# Side-chain replacements in a nanobody against a UPF0250 protein

Our target is the bacterial UPF0250 protein A3E87_08110.

Target sequence: MPTEQPSALQFPCEFPIKVIGNNSETFEIEVLTIIKQYVRNLRENAIRTKPSKNSKYLAITITINAQSQQQLDTIYQALNQCPLVQIAL

Starting nanobody, numbered sequentially: QVQLQESGGGLVQAGGSLRLSCAASEHTSSIHGVGWFRQAPGKEREFVAAIILLVGLRYYADSVKGRFTISRDNAKRTQYLQMSSLKPEDTAVYYCAAIYDDDDDPSDDELVYWGQGTQVTVSS

Here is the predicted structure of the unmutated complex.
């Protein structure tokens, strides 16, 4: 039965955050600005992007070394409140 | 060409319970995560709950913690939102969403898939 139990994840762990929005430099910069507010040690190859077929949309995958459930919750809340973000999961 | 279909919405009394379902059509790509969002009239769409499937993490908006539970039946490609202790402020159209992995076929213009929505109305 699913419950509101604490995460089964063992922290710290590598965690891929996926963010989708309109394909623009502004979107990319804003996403990274948000992530860097909550994550100190991004690796050089932590960020991966994939545009949609017509390049209208961009998927950004940021792999972070997540320290806690609370850190993840805070990051997702900030990303999903950003006007440039269509969705973050 | 993923299609998501919500069901299970309706009218329920405050304090009641309701279970929403979202079934996905066939897809060749690995799924990254699934979620539920809601939108009340005149308000912005807000996050409700999600599962990041690769790691099995579930997380919830503060407004629904302790009352809503997200779950998934992988064999049926169906996610569920069990809603309990419903309040009038939970009244909204509920949407399911899915995001698939980066390795997917790029010929599809959509990076995120949304359902059509199902109405939930909680009366006092």
């Amino acid at each position: 039965m699913p419950t509101e139990q604490p995460s089964a994840l063992q922290f710290p762990c590598e965690f891929p955050i996926k963010v989708i929005g309109n394909n623009s430099e502004t979107f990319e910069i804003e996403v990274l600005t948000i992530i860097k507010q909550y994550v100190r040690n991004l690796r050089e190859n932590a960020i991966r992007t994939k545009p949609s077929k017509n390049s209208k949309y961009l998927a950004i995958t940021i792999t972070i070394n997540a320290q806690s459930q609370q850190q993840l919750d805070t990051i997702y809340q900030a990303l999903n409140q950003c006007p440039l973000v269509q969705i973050a999961l | 060409q993923v299609q998501l279909q919500e069901s299970g919405g309706g009218l329920v009394q405050a304090g009641g319970s309701l279970r929403l379902s979202c079934a996905a059509s066939e897809h060749t790509s690995s799924i990254h995560g699934v979620g539920w969002f809601r939108q009340a009239p005149g308000k912005e769409r807000e996050f409700v709950a999600a599962i990041i499937l690769l790691v099995g993490l579930r997380y919830y908006a503060d407004s629904v913690k302790g009352r809503f539970t997200i779950s998934r039946d992988n064999a049926k490609r169906t996610q569920y939102l069990q809603m309990s202790s419903l309040k009038p402020e939970d009244t909204a159209v509920y949407y399911c969403a899915a995001i698939y992995d980066d390795d997917d076929d790029p010929s599809d213009d959509e990076l995120v898939y949304w359902g059509q929505g199902t109405q939930v109305t909680v009366s006092s």

Every structure and binding effect here is computed rather than measured.

## Candidate 1

If I52V, V55I, G56T and V112L are made together, predicted binding is far better. In CDR2, the larger I55 keeps the target's L9 and F15, reaches L72 and Y76, and makes a backbone hydrogen bond to Q69. T56 bonds to the backbone of target Q5, while V52 gives up target F15 and CDR3's L112 gives up target I87.

Fuller hydrophobic packing plausibly helps, though we cannot credit any single replacement. All four carry forward into the running best.

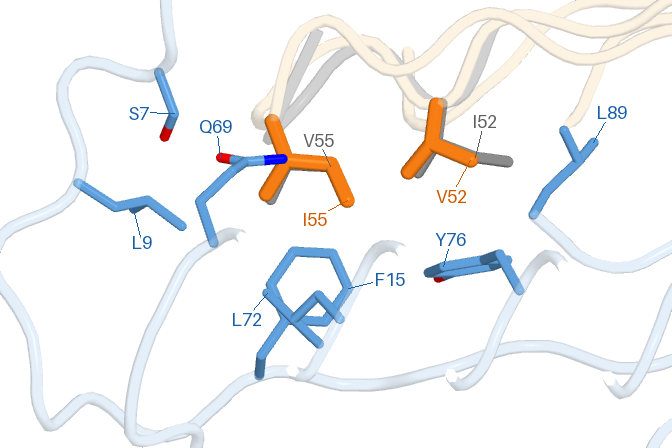
V55I and I52V near target L9, F15, L72 and Y76, with old side chains gray, new ones orange and target residues blue. Each close-up shows one of several predicted models, with close polar atoms joined by dashes; the text follows the consensus of the predictions, so the two can differ.

## Candidate 2

If L54G, Y59W, I99V and D109W are tested together, they should come out far behind the running best. In CDR2, glycine abandons the target's L9 and F15. W59 trades target N80 and a hydrogen bond to A88's backbone for L72, D73 and Y76. In CDR3, V99 exchanges target K18 for I20 and I87, and W109 exchanges N54 for A59. The new contacts apparently cannot repay the losses.

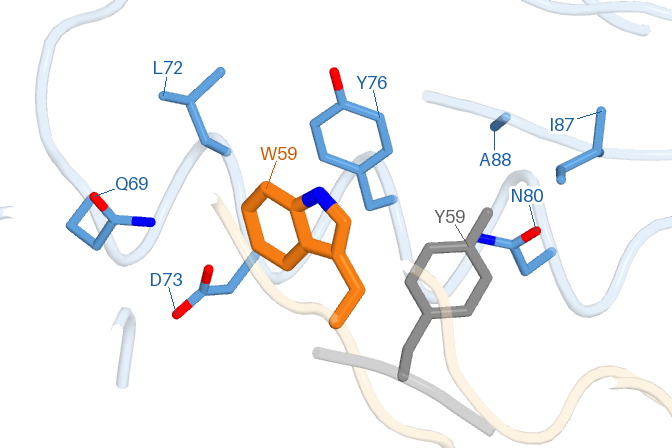
Y59W beside target L72, D73, Y76, N80 and A88.

## Candidate 3

Once I55Y is introduced, the nanobody becomes a much weaker binder in the prediction. Tyrosine still touches the target's L9 and F15 and adds P16, but loses L72, Y76 and the bond to Q69. The whole pose shifts, suggesting that the ring is too bulky for isoleucine's place.

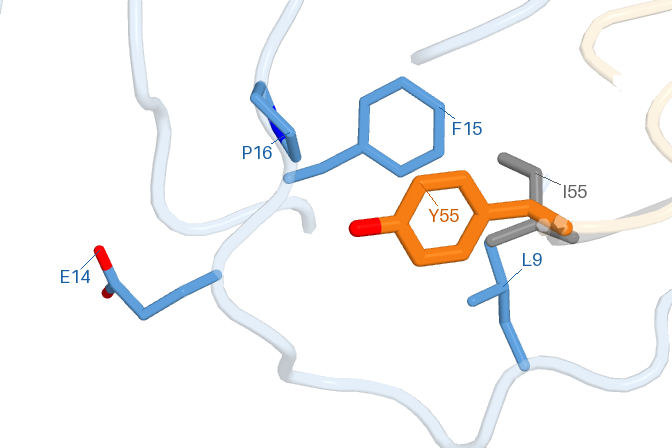
I55Y with target L9, F15 and P16.

## Candidate 4

Here's what G33E, L57I, D108S and L111V do to this binder: they sharply lower predicted affinity. Beforehand, CDR3's L111 nestles among target I20, S52, Y57, L58 and A59, and D108 bonds backbone to backbone with target K53. Binder L57 rests against target D73 and Y76, and G33 grazes target L89. The variant has no reliable placement, so we can only suspect the shortened leucine or the new charge beside L89.

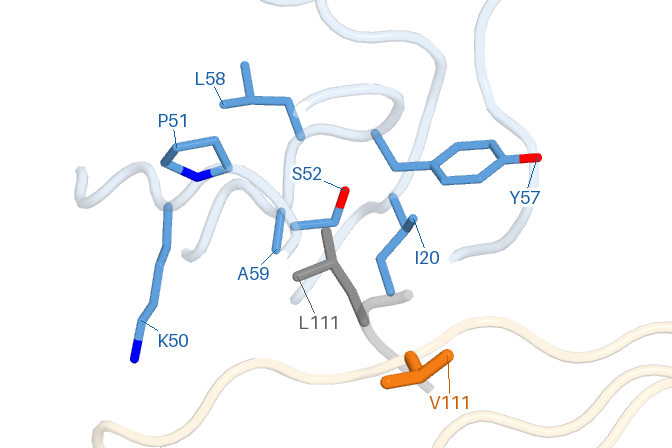
L111V with target I20, S52, Y57, L58 and A59.

## Candidate 5

The predicted affinity of the V52W variant, set against the running best, comes out far behind. This CDR2 valine sits against the target's Y76 and L89. With tryptophan, no trustworthy complex emerges, probably because the space cannot hold a double ring.

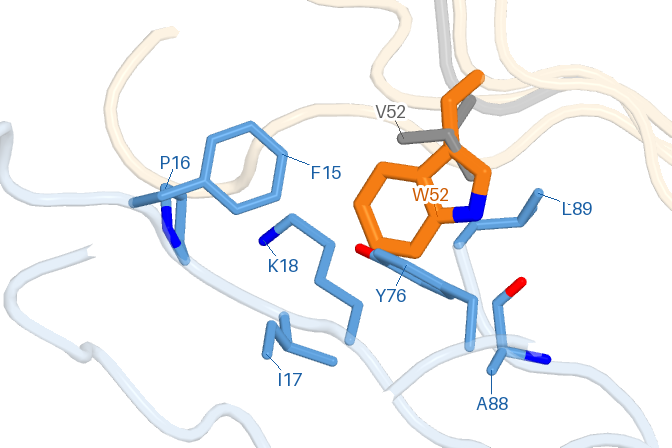
V52W laid onto the earlier pose, near target F15, Y76 and L89.

## Candidate 6

If G33D, V52G, I55Y and L111N are made together, binding is expected to be far poorer. Again the docking is too uncertain to read. We have put a charge beside target L89, removed the side chain at 52, repeated the tyrosine at 55 and made the well-packed 111 polar. Any of these could contribute.

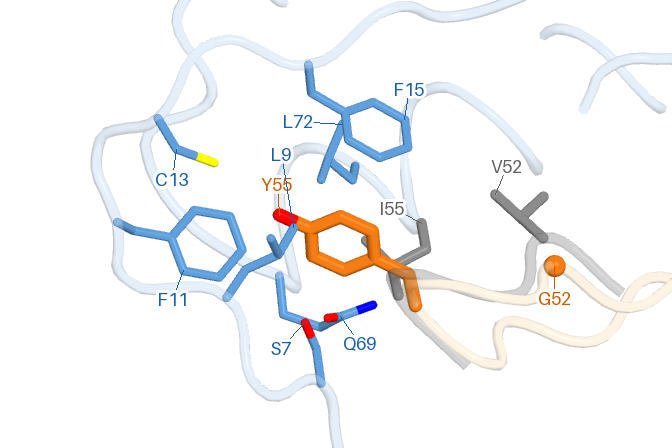
I55Y and V52G laid onto the earlier pose, near target L9, F15 and L72.

## Candidate 7

If Y59M is tested, it should come out far behind the running best. Methionine finds the target's Y76, but loses N80 and the hydrogen bond to A88's backbone. Binder A50 also leaves target I87. Methionine has no hydroxyl to donate that bond, which may explain the cost.

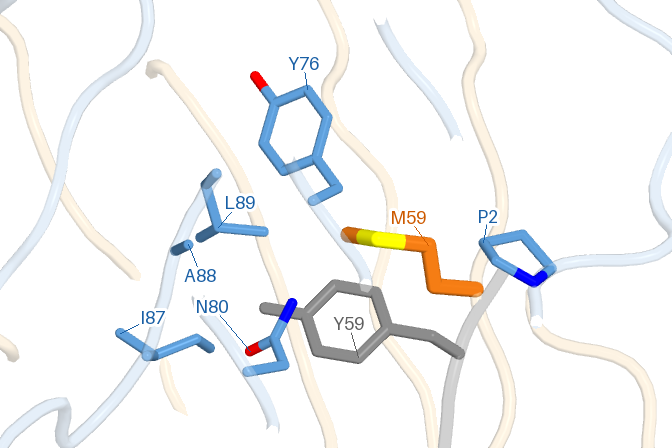
Y59M among target Y76, N80 and A88.

## Candidate 8

Once Y59V is introduced, we expect a much weaker binder. The short valine only brushes target N80, and the bond to A88 disappears. Tryptophan, methionine and valine all miss that bond, so this position seems to need tyrosine's combination of reach and hydroxyl.

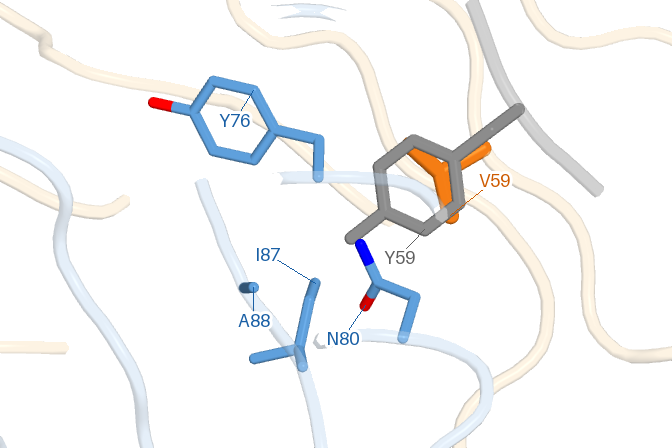
Y59V with target N80 and A88.

## Candidate 9

Here's what P106D does to this binder: it lowers predicted affinity. This CDR3 proline has no lasting target contact, and aspartate only skims target K50, without a salt bridge. Elsewhere, binder H32 gains target P16 while I55 loses target L9. The contacts give no clear explanation; perhaps proline's rigidity helps shape the loop.

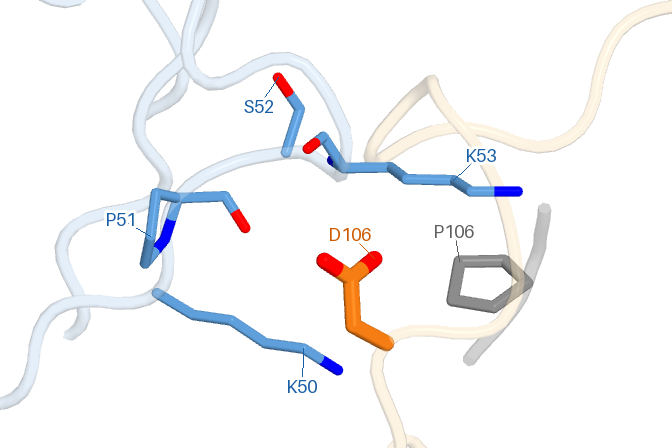
P106D near target K50, P51, S52 and K53.

## Candidate 10

The predicted affinity of the variant with V52I, L54A, I55V and L112V, set against the running best, comes out far behind. Three of these restore starting residues. I52 regains target F15 and V112 regains target I87, but V55 keeps only F15, A54 lets go of the target, and the pose moves. Shrinking both 54 and 55 plausibly leaves the target's L9 and F15 patch poorly covered.

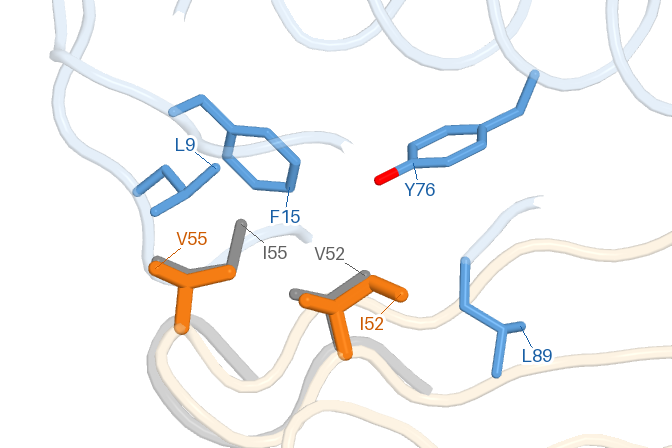
I55V and V52I with target L9, F15, Y76 and L89.

## Candidate 11

If I55N is made, predicted binding is far poorer. Asparagine retains only target L9, losing F15, L72, Y76 and the bond to Q69. It is close to isoleucine in size, so polarity is the likely problem. Alongside valine and tyrosine, this suggests that the site selects for both hydrophobicity and fit.

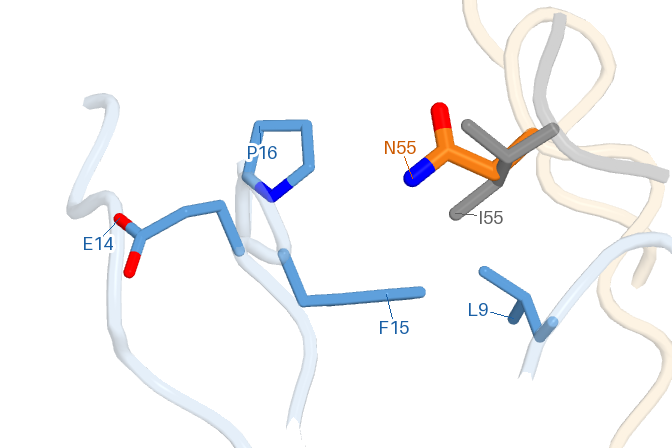
I55N near target L9 and F15.

## Candidate 12

If A50L is tested, it should come out far behind the running best. This CDR2 alanine lies against target I87, whereas leucine meets L89 instead. The binder's F47 also loses target I87, and I55 loses its bond to target Q69. The extra bulk probably pries apart a close fit.

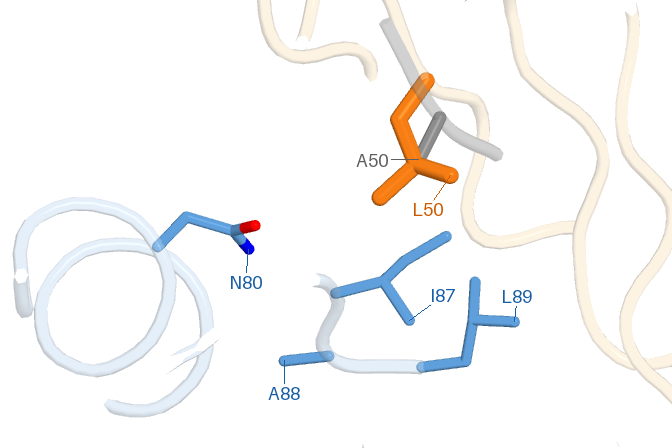
A50L beside target I87 and L89.

## Candidate 13

Once L57Y, I99T, D103E and D108G are introduced, the binder is predicted to be weaker. The binder's new Y57 keeps target Y76, reaches Q69 and bonds to D73's backbone, while T99 bonds to target K18. However, G108 loses the backbone bond to target K53, and E103 loses a faint touch on target K50. Glycine may loosen CDR3, but we cannot separate the four effects.

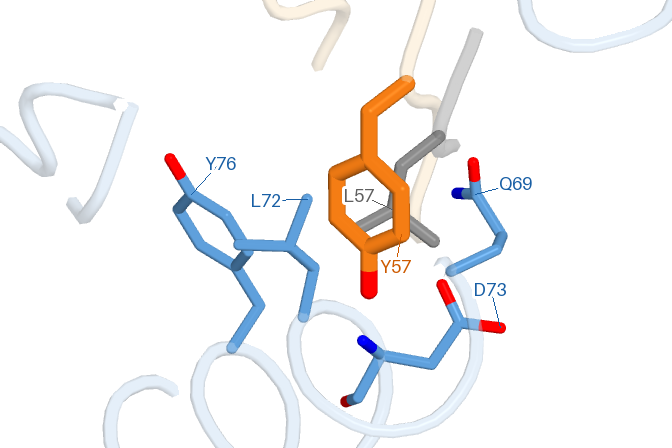
L57Y with target Q69, D73 and Y76.

## Candidate 14

Here's what Y100T does to this binder: it raises predicted affinity. The CDR3 tyrosine has no stable target contact, and threonine merely grazes target K18. Elsewhere, binder H32 bonds to the backbone of target P16, D103 forms a salt bridge with target R48, and E110 meets target Y57, although L54 loses its bond to target S7.

The benefit looks indirect, perhaps because a smaller residue lets the loop settle. T100 joins the running best.

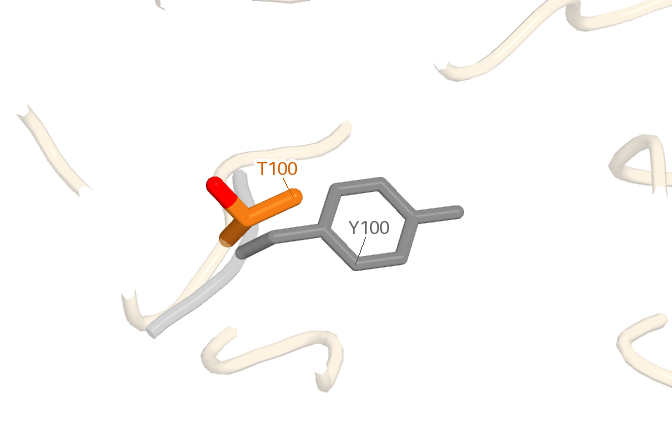
Y100T, with no target residue close enough to be drawn.

## Candidate 15

The predicted affinity of the E110D variant, set against the running best, comes out about even. Both acidic side chains lean on target Y57, so this CDR3 position seems to tolerate shortening. Binder D105 and L111 pick up target K50 without evident benefit, and we keep E110.

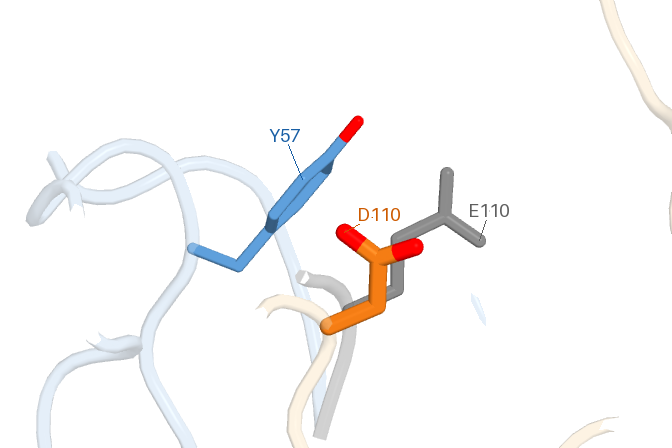
E110D beside target Y57.

## Candidate 16

If T56D is made, predicted binding is better. In the running best, this CDR2 threonine no longer holds any steady target contact, and aspartate makes none either. The contacts therefore do not explain the gain, though an effect on loop shape or charge is possible. D56 carries forward.

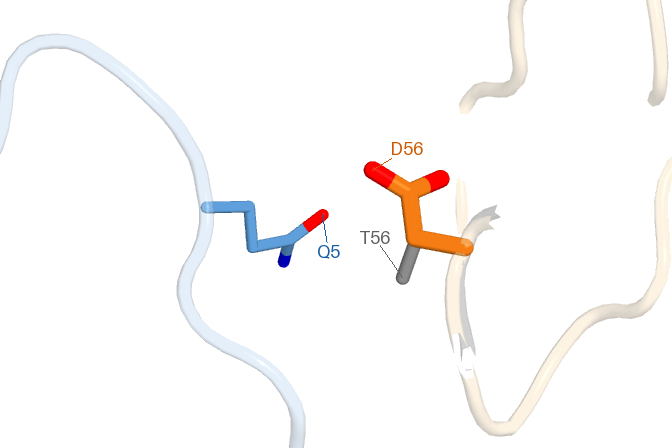
T56D near target Q5.

## Candidate 17

If E110D is tested with D56 now in place, it should come out roughly level with the running best. Glutamate rests against target Y57, while aspartate only brushes Y57 and S52. That contact seems to tolerate loosening, and E110 stays.

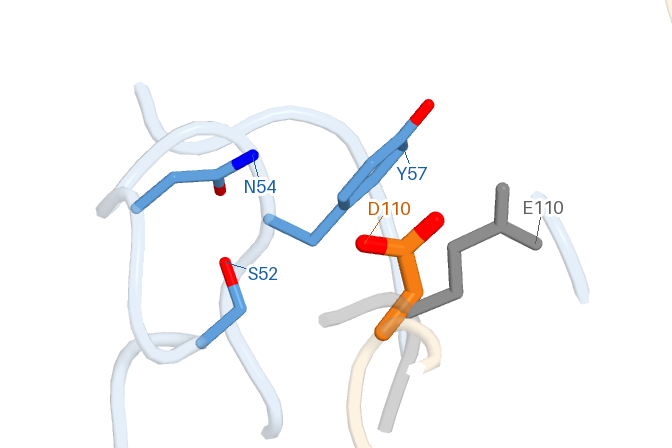
E110D near target S52 and Y57.

## What this target wants

The overall best is candidate 16, which carries I52V, V55I, G56D, Y100T and V112L. It has a confidently modelled interface and is predicted to bind far better than the starting nanobody.

Final sequence: QVQLQESGGGLVQAGGSLRLSCAASEHTSSIHGVGWFRQAPGKEREFVAAIVLLIDLRYYADSVKGRFTISRDNAKRTQYLQMSSLKPEDTAVYYCAAITDDDDDPSDDELLYWGQGTQVTVSS

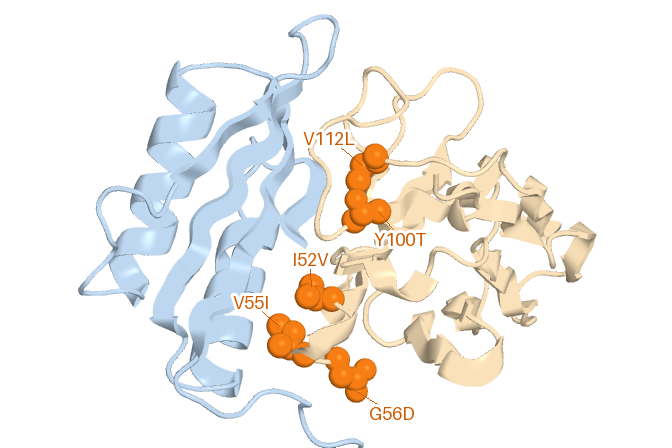
The whole final complex, with the target pale blue, the binder pale orange and side chains that differ from the start as orange spheres.

The predictions favor a closely fitted, hydrophobic CDR2. They favor isoleucine at binder position 55, against target L9, F15 and L72, with L54 covering the same patch. Small side chains suit binder 50 and 52: alanine against target I87, and valine against F15, Y76 and L89. Binder 59 appears to need tyrosine, which reaches target N80 and bonds to A88's backbone.

Around that core, binder H32 and I99 cover target K18 and L89, framework F37 and F47 meet target I87, and L111 fills the site around target I20, Y57, L58 and A59. Support for these residues is less direct, since none is replaced alone. At the margins, the predictions favor D56, T100 and P106, and accept either acidic residue at 110.

Above all, they argue against extra bulk at binder 50, 52 or 55, a polar side chain at 55, and giving up the tyrosine at 59.